The target is a GrpB family protein, with this sequence: MSKIPVIIVDYDPAWPGLFNTLKSSVEMSLGEVALSIEHVGSTSVPGLAAKPIIDMDVIVRAEDLGKATALLANIGYVHDGDGGIPGRERFRPPTGLPKHHLYVCAADNPELKHHLQFRDYLRAHPDAAAEYGLLKKHLAAVYGDDREGYSVAKTEFITTILSRCSYFCGALL

Our starting minibinder has this sequence: GLSKEEIRQILREMLSFGDDSEAARRYVVKKYGADGMRAAFVQALNSEEFPLSDYDIARLVRIVYQ

Predicted structure:
């Protein structure tokens, strides 16, 4: 509901285990249709304070989206369109599982590449991840349920962090 | 407010211009108006139907507000 404030919690070391449990269930259903399954989003970065929801990208061949949809349906996932991200299909999980978002996309999807690069950068720069986590907690407290204000304020800092890291790393574009 | 399908379409069109935020903004504002563009983003933020990553949100903010 839109009345619930933005919730940011400290990194939970149980998140990788929760991801792996969810991944195993999905792999069992999809078999070789799943080329890989990636832990993405802020819960995939050690030390990063985050909304406590696991994000998963299931990578398939483009022609296998229909097979993946049918196999996911057999374990209770419901296809819910692309959510506005081109080529990245969202699936709603069944009740009774840890909170997570499941997405299916093709291996060559540029949006997948961007999400993995952002994750991998933060994994490689724990000071930046910690600083970003502290900012998110601060902005969540200041903005409360003003999600627009929270998102705008957060973006200024993300842009600053990426500028510093591009200068330092030289390869992030 | 906008329907789920309208929000989906507007977000998709914003994100279809790669790094060219100015081109995205010009196209989407011409087609839907500035108010329509902002409404789609704000309604998506306030909905469980549109989970956006931090990276996606930053891209959309640059299009809508910058």
């Amino acid at each position: 509901m839109s009345k619930i404030p933005v919730i940011i919690v400290d990194y939970d070391p149980a998140w990788p285990g929760l991801f792996n449990t969810l991944k195993s269930s999905v792999e069992m259903s999809l078999g070789e249709v799943a080329l890989s399954i990636e832990h993405v989003g802020s819960t995939s970065v050690p030390g990063l304070a985050a909304k406590p929801i696991i994000d998963m990208d299931v990578i398939v061949r483009a022609e296998d989206l229909g097979k993946a949809t049918a196999l996911l349906a057999n374990i209770g996932y419901v296809h819910d369109g692309d959510g506005g991200i081109p080529g990245r299909e969202r699936f709603r999980p069944p009740t009774g599982l840890p909170k997570h978002h499941l997405y299916v996309c093709a291996a060559d999807n540029p949006e997948l590449k961007h999400h993995l690069q952002f994750r991998d950068y933060l994994r490689a720069h724990p000071d930046a991840a910690a600083e970003y986590g502290l900012l998110k907690k601060h902005l969540a407290a200041v903005y409360g349920d003003d999600r627009e204000g929270y998102s705008v304020a957060k973006t200024e800092f993300i842009t600053t962090i990426l500028s510093r890291c591009s200068y330092f790393c030289g390869a992030l574009l | 407010g906008l329907s789920k399908e309208e929000i989906r379409q507007i977000l998709r069109e914003m994100l279809s211009f790669g790094d060219d935020s100015e081109a995205a903004r010009r196209y989407v504002v011409k087609k839907y108006g500035a108010d329509g563009m902002r409404a789609a983003f704000v309604q998506a933020l306030n909905s469980e139907e549109f989970p956006l990553s931090d990276y996606d949100i930053a891209r959309l903010v640059r299009i809508v507000y910058q």

All structures and binding effects here are computed estimates that experiments would have to confirm.

We begin with three binder mutations together, P51D/D54E/V61I. The loop residue P51 rests against the target's R90, H101 and Y103. In helix 4, D54 hydrogen-bonds to target S42 and Y132 and forms salt bridges with K136 and K154, while the binder's V61 touches target V152 and T155. The result is a large predicted loss, so we keep the starting design.

E54 preserves its partners, and I61 trades target V152 for S151. D51 hydrogen-bonds to target H101 and Y103, but leaves R90 and approaches the negative D55. Binder helix 1 also loses salt bridges. Replacing a rigid proline with a charge may be costly, though we cannot separate the three mutations.

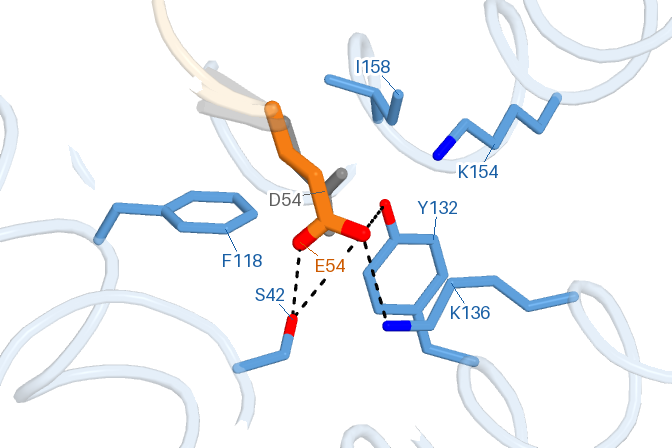
D54E among target residues including S42, Y132, K136 and K154, with the old side chain gray, the new one orange and the target's residues blue. Each close-up shows one of several predicted models, with close polar atoms joined by dashes; only those that persist from model to model count as bonds in the text.

The next candidate is R8E, in helix 1, where the arginine forms a salt bridge with target D82 and lies against G83. The modelled interface improves, making this the best design so far. The glutamate still touches G83 and now pairs with target R90. That attraction plausibly outweighs the repulsion from D82: where a surface carries both charges, an existing salt bridge is only one of the options.

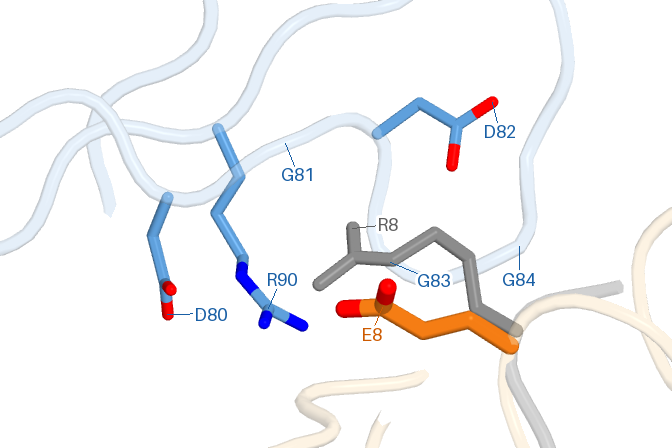
R8E beside target D80, D82, G83 and R90.

On that background, consider L11R/D54F/R59L. L11, in helix 1, only grazes target G83 and G84. D54 has its polar network and also contacts target F118, and R59, in helix 4, pairs with target E111. Predicted binding is much weaker, and the mutations are dropped. The binder cannot be placed with confidence, so we have no new contacts to inspect. Removing charged partners from helix 4 is a reasonable suspect, but no single mutation can be blamed.

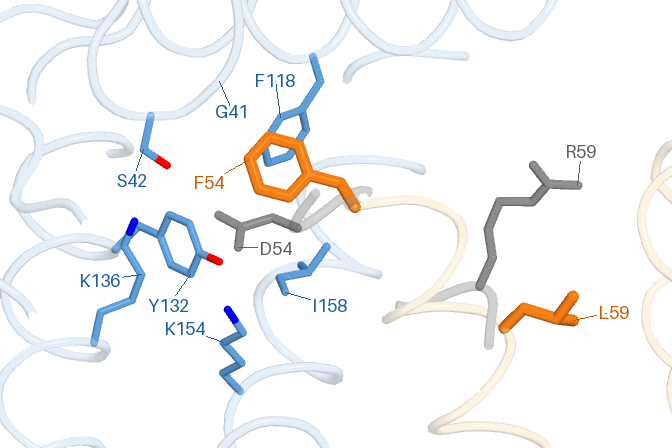
D54F and R59L laid onto the earlier design's pose, with target S42, F118, Y132, K136 and K154.

In helix 3, R38Y replaces an arginine that forms a salt bridge with target E148. Here we get a predicted loss, and arginine stays. The tyrosine lies against E148 and hydrogen-bonds to it. Elsewhere, binder S53 meets target H115, and binder D54 loses its hydrogen bond to target S42. A neutral hydroxyl is probably a poorer partner for E148 than a positive charge.

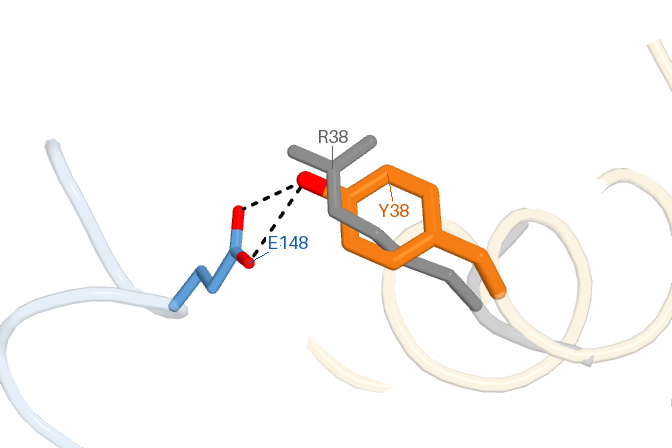
R38Y next to target E148.

Now take Y55W, in helix 4. The tyrosine hydrogen-bonds to target H114 and nestles against H114, H115 and L162. The modelled interface deteriorates, so we retain tyrosine. Tryptophan actually keeps those contacts and adds a hydrogen bond to target E111, while binder S53 and D54 change as in the previous candidate. The contacts offer no clear explanation; perhaps the larger ring fits less comfortably.

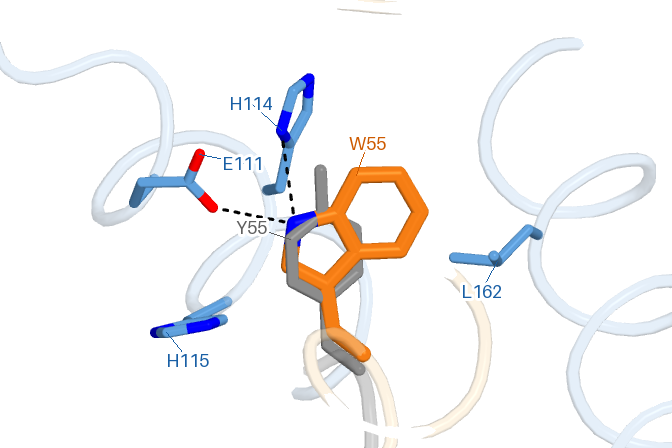
Y55W with target E111, H114, H115 and L162.

K30E reverses a charge in helix 2, at a position with no lasting contact with the target. Predicted binding is essentially unchanged, and the mutation is not carried forward. The glutamate finds no partner either, consistent with a position that contributes little to the interface.

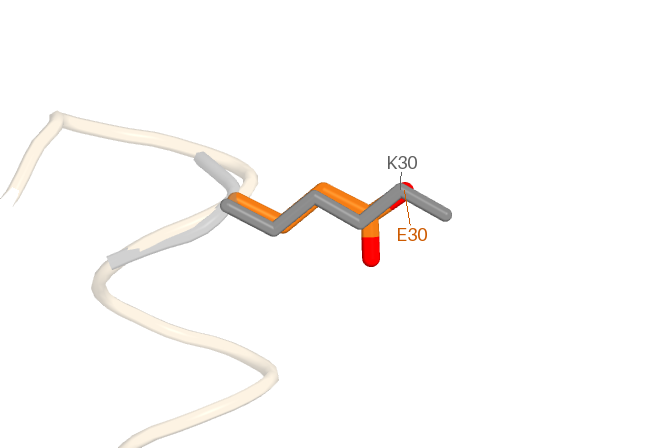
K30E, with no target residue near enough to draw.

Back in helix 1, K4R changes a lysine that pairs with target D80 and sits near the positive R90. There is no clear predicted gain or loss, so lysine remains. Arginine keeps the salt bridge and adds a hydrogen bond to the D80 backbone, but it lies near target R92 as well as R90. The added attraction and repulsion may cancel.

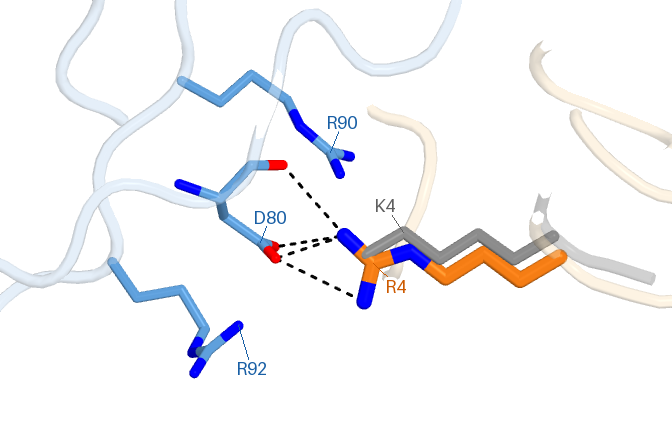
K4R with target D80, R90 and R92.

E22K is another charge reversal in helix 2, again at a residue with no steady partner on the target. Predicted binding is stronger, and E22K joins R8E in the best design so far. The contacts do not explain this: the lysine makes no lasting contact, and binder D54 even loses its hydrogen bond to target S42. Longer-range electrostatics or an effect on the binder's own fold might be responsible.

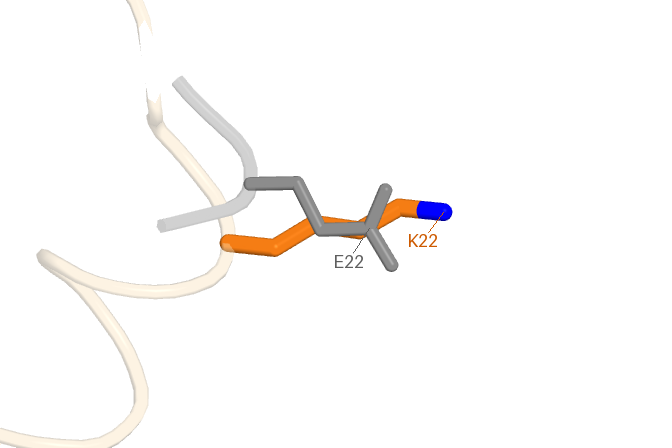
E22K, with no target residue within drawing distance.

With D54I we change position 54 alone. At this point the aspartate touches target F118, Y132 and I158, hydrogen-bonds to Y132 and forms a salt bridge with K154. The predicted loss is large, and we keep aspartate. No reliable bound arrangement emerges. Isoleucine might seem suited to the hydrophobic neighbours, but its side chain can supply neither the hydrogen bond nor the charge. This site appears to prefer a short acidic residue, which also fits the combined candidates containing D54E and D54F.

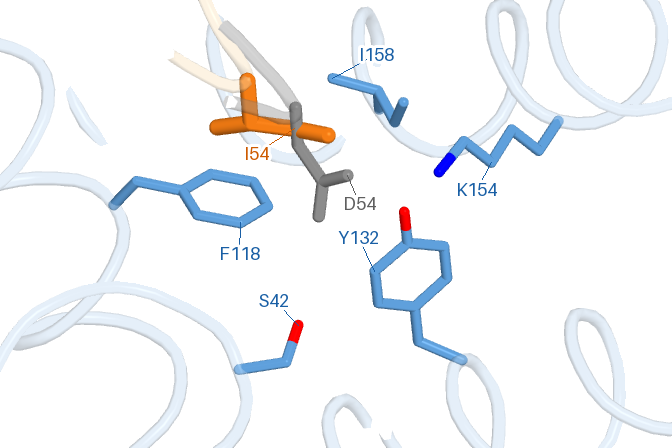
D54I laid onto the earlier design's pose, with target S42, F118, Y132, K154 and I158.

P51A takes us to the loop before helix 4, where the proline leans on target R90 and H101. Predicted binding is weaker, so proline stays. Alanine retains H101 and makes a backbone hydrogen bond to target Y103, but loses R90. Among other shifts, binder L52 comes away from target I85. As with aspartate here earlier, new hydrogen bonding may not compensate for the shape and stiffness of the proline ring.

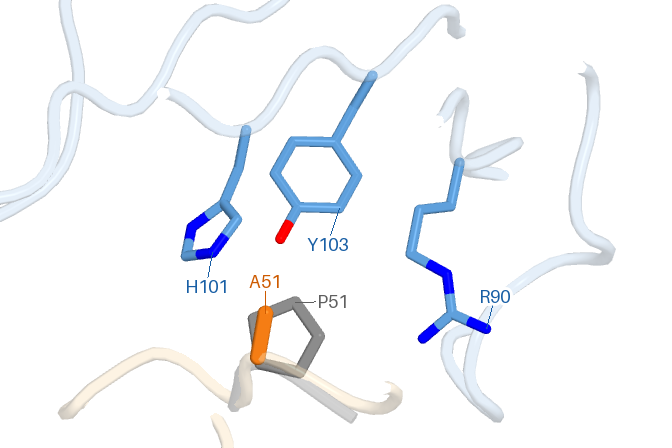
P51A beside target R90, H101 and Y103.

In the same loop, E48Q replaces a glutamate resting on target I4 with its neutral amide counterpart. The modelled interface deteriorates sharply, and the candidate is set aside. Glutamine holds no steady contact with the target. Since the two side chains are similar in size, charge probably matters, although the glutamate shows no salt bridge that would explain so large an effect.

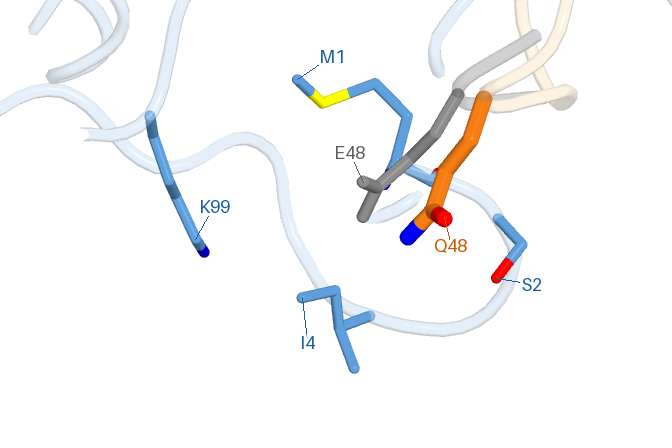
E48Q near target M1, S2, I4 and K99.

Two residues along, F50I replaces a phenylalanine that lies against target G83. Predicted binding becomes far weaker, and phenylalanine is retained. The binder adopts a different pose, in which isoleucine merely brushes target K51. Glycine leaves the backbone accessible, and a flat aromatic ring may cover that surface better than a branched side chain can.

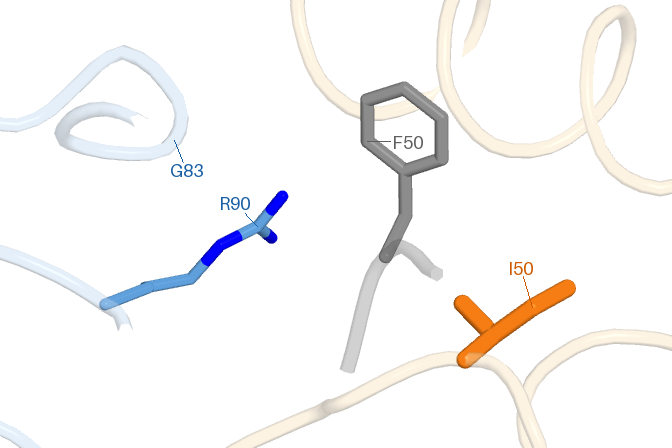
F50I with target G83 and R90.

Next comes L45M/E48W/D56E. L45, in helix 3, contacts target R147, E148 and S151, and the loop's E48 touches target I4. D56, in helix 4, rests on target I85 and pairs with R88, close to the negative E111. Together they give a large predicted loss, and none is kept.

Locally, much survives. M45 touches target E148 and S151 and makes a backbone hydrogen bond to R147, W48 still meets I4, and E56 keeps I85 and R88. The binder's loop contacts shift, however: F50 gains target R90 and F91, while E49 loses its backbone hydrogen bond to R90. Given E48Q, we might suspect the missing charge at position 48, but this candidate does not isolate it.

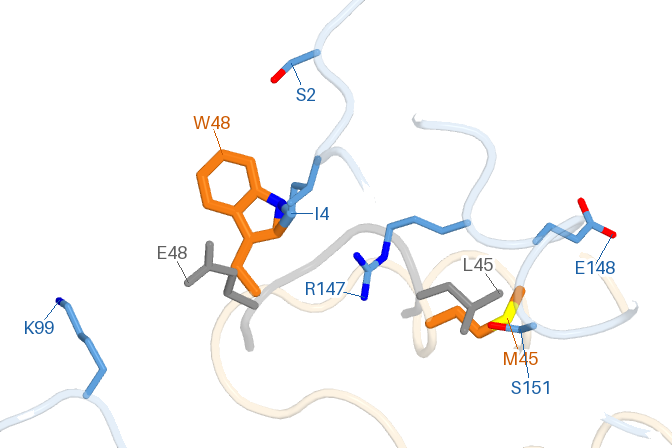
L45M and E48W with target residues including I4, K99, R147, E148 and S151.

Another combination is L15I/S21K/D56N. L15, in helix 1, sits against target I85 and P86, while S21, in helix 2, has no regular target contact. D56 again touches target I85, attracted by R88 and repelled by E111. We see a predicted gain, and all three enter the best design so far.

I15 keeps the same partners, and K21 finds none. N56 stays on I85 and gives up the R88 salt bridge, but now hydrogen-bonds to E111. Binder I57 also reaches target K154, while some packing elsewhere is lost. Turning a repulsion into a hydrogen bond is an appealing explanation, though the credit belongs to the set.

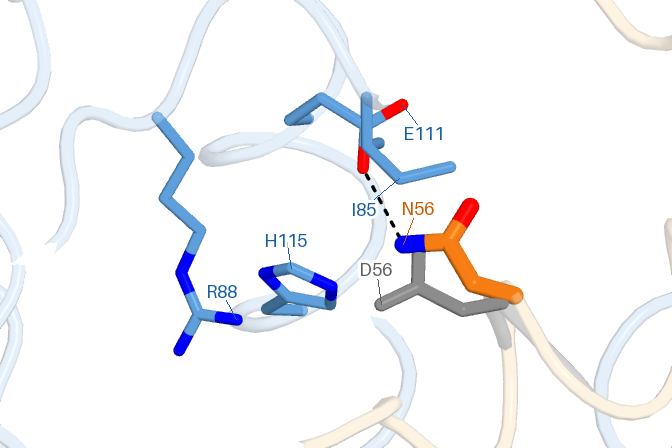
D56N among target I85, R88, E111 and H115.

Near the end of helix 4, Y65N replaces a tyrosine that hydrogen-bonds to target E148 and covers E148 and V152. The modelled interface deteriorates greatly, so tyrosine remains. Asparagine only skims V152, and binder I15 and I57 lose touch with target P86 and K154, respectively. Although polar, asparagine seems too short to reach E148 and too small to replace the ring's surface.

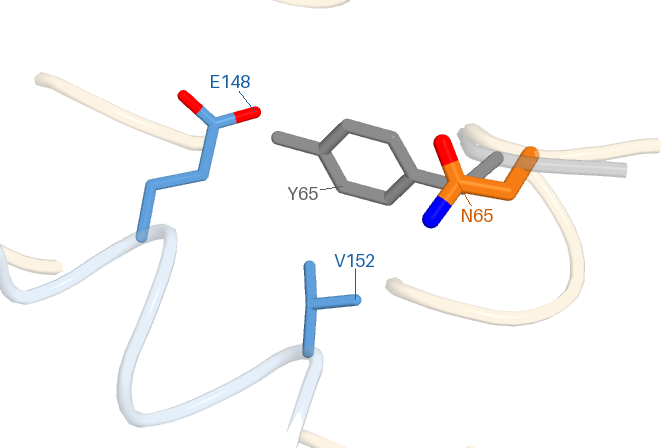
Y65N beside target E148 and V152.

Y55W now appears on the updated background, where the tyrosine hydrogen-bonds to target H114 and contacts H114 and L162. Predicted binding is much weaker, and the mutation is left out. Tryptophan touches both residues and reaches target L172, but the hydrogen bond disappears, as does the contact between binder I57 and target K154. Tryptophan has brought a predicted loss both with and without that hydrogen bond, which suggests that its bulk or shape is the shared problem.

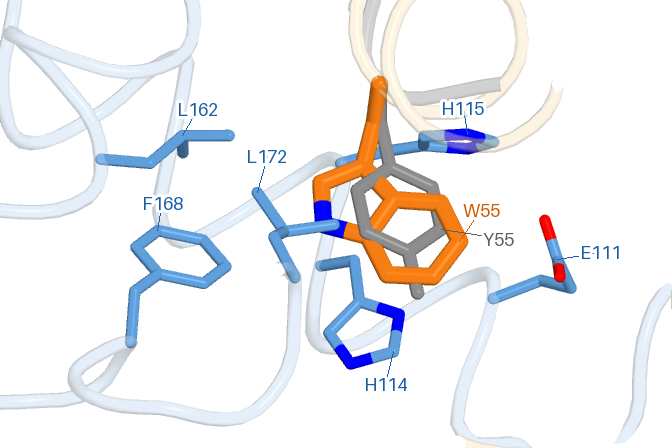
Y55W with target residues including H114, L162, F168 and L172.

The best design overall therefore carries R8E/L15I/S21K/E22K/D56N. It shows a large predicted gain over the start, and its interface is modelled with confidence.

Here is its sequence: GLSKEEIEQILREMISFGDDKKAARRYVVKKYGADGMRAAFVQALNSEEFPLSDYNIARLVRIVYQ

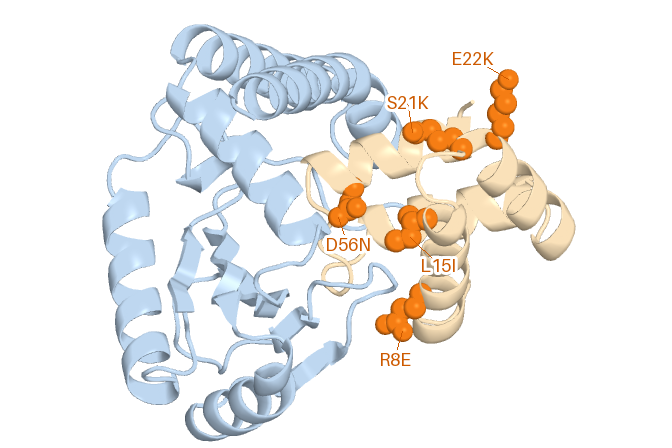
The whole final complex, with the target pale blue, the binder pale orange and the side chains that differ from the start as orange spheres.

So what does this target want from a binder? In helix 4, the predictions favor aspartate at 54, facing target Y132 and K154, and tyrosines at 55 and 65, which combine packing with hydrogen bonds to target H114 and E148, respectively. In the binder's loop, they favor glutamate at 48, phenylalanine at 50 against target G83, and proline at 51 against target H101.

They also favor complementary charges, with glutamate at 8 for target R90 and arginine at 38 for target E148. Lysine at 22 helps without any steady contact. A neutral amide at 56, beside target E111, is supported only in company with isoleucine at 15 and lysine at 21.

The predictions argue against making position 54 hydrophobic, removing the charge at 38 or 48, replacing the rings at 50 and 51, enlarging 55 to tryptophan, or shortening 65. At these positions charge and shape appear to matter closely, and an added contact does not by itself mean stronger predicted binding.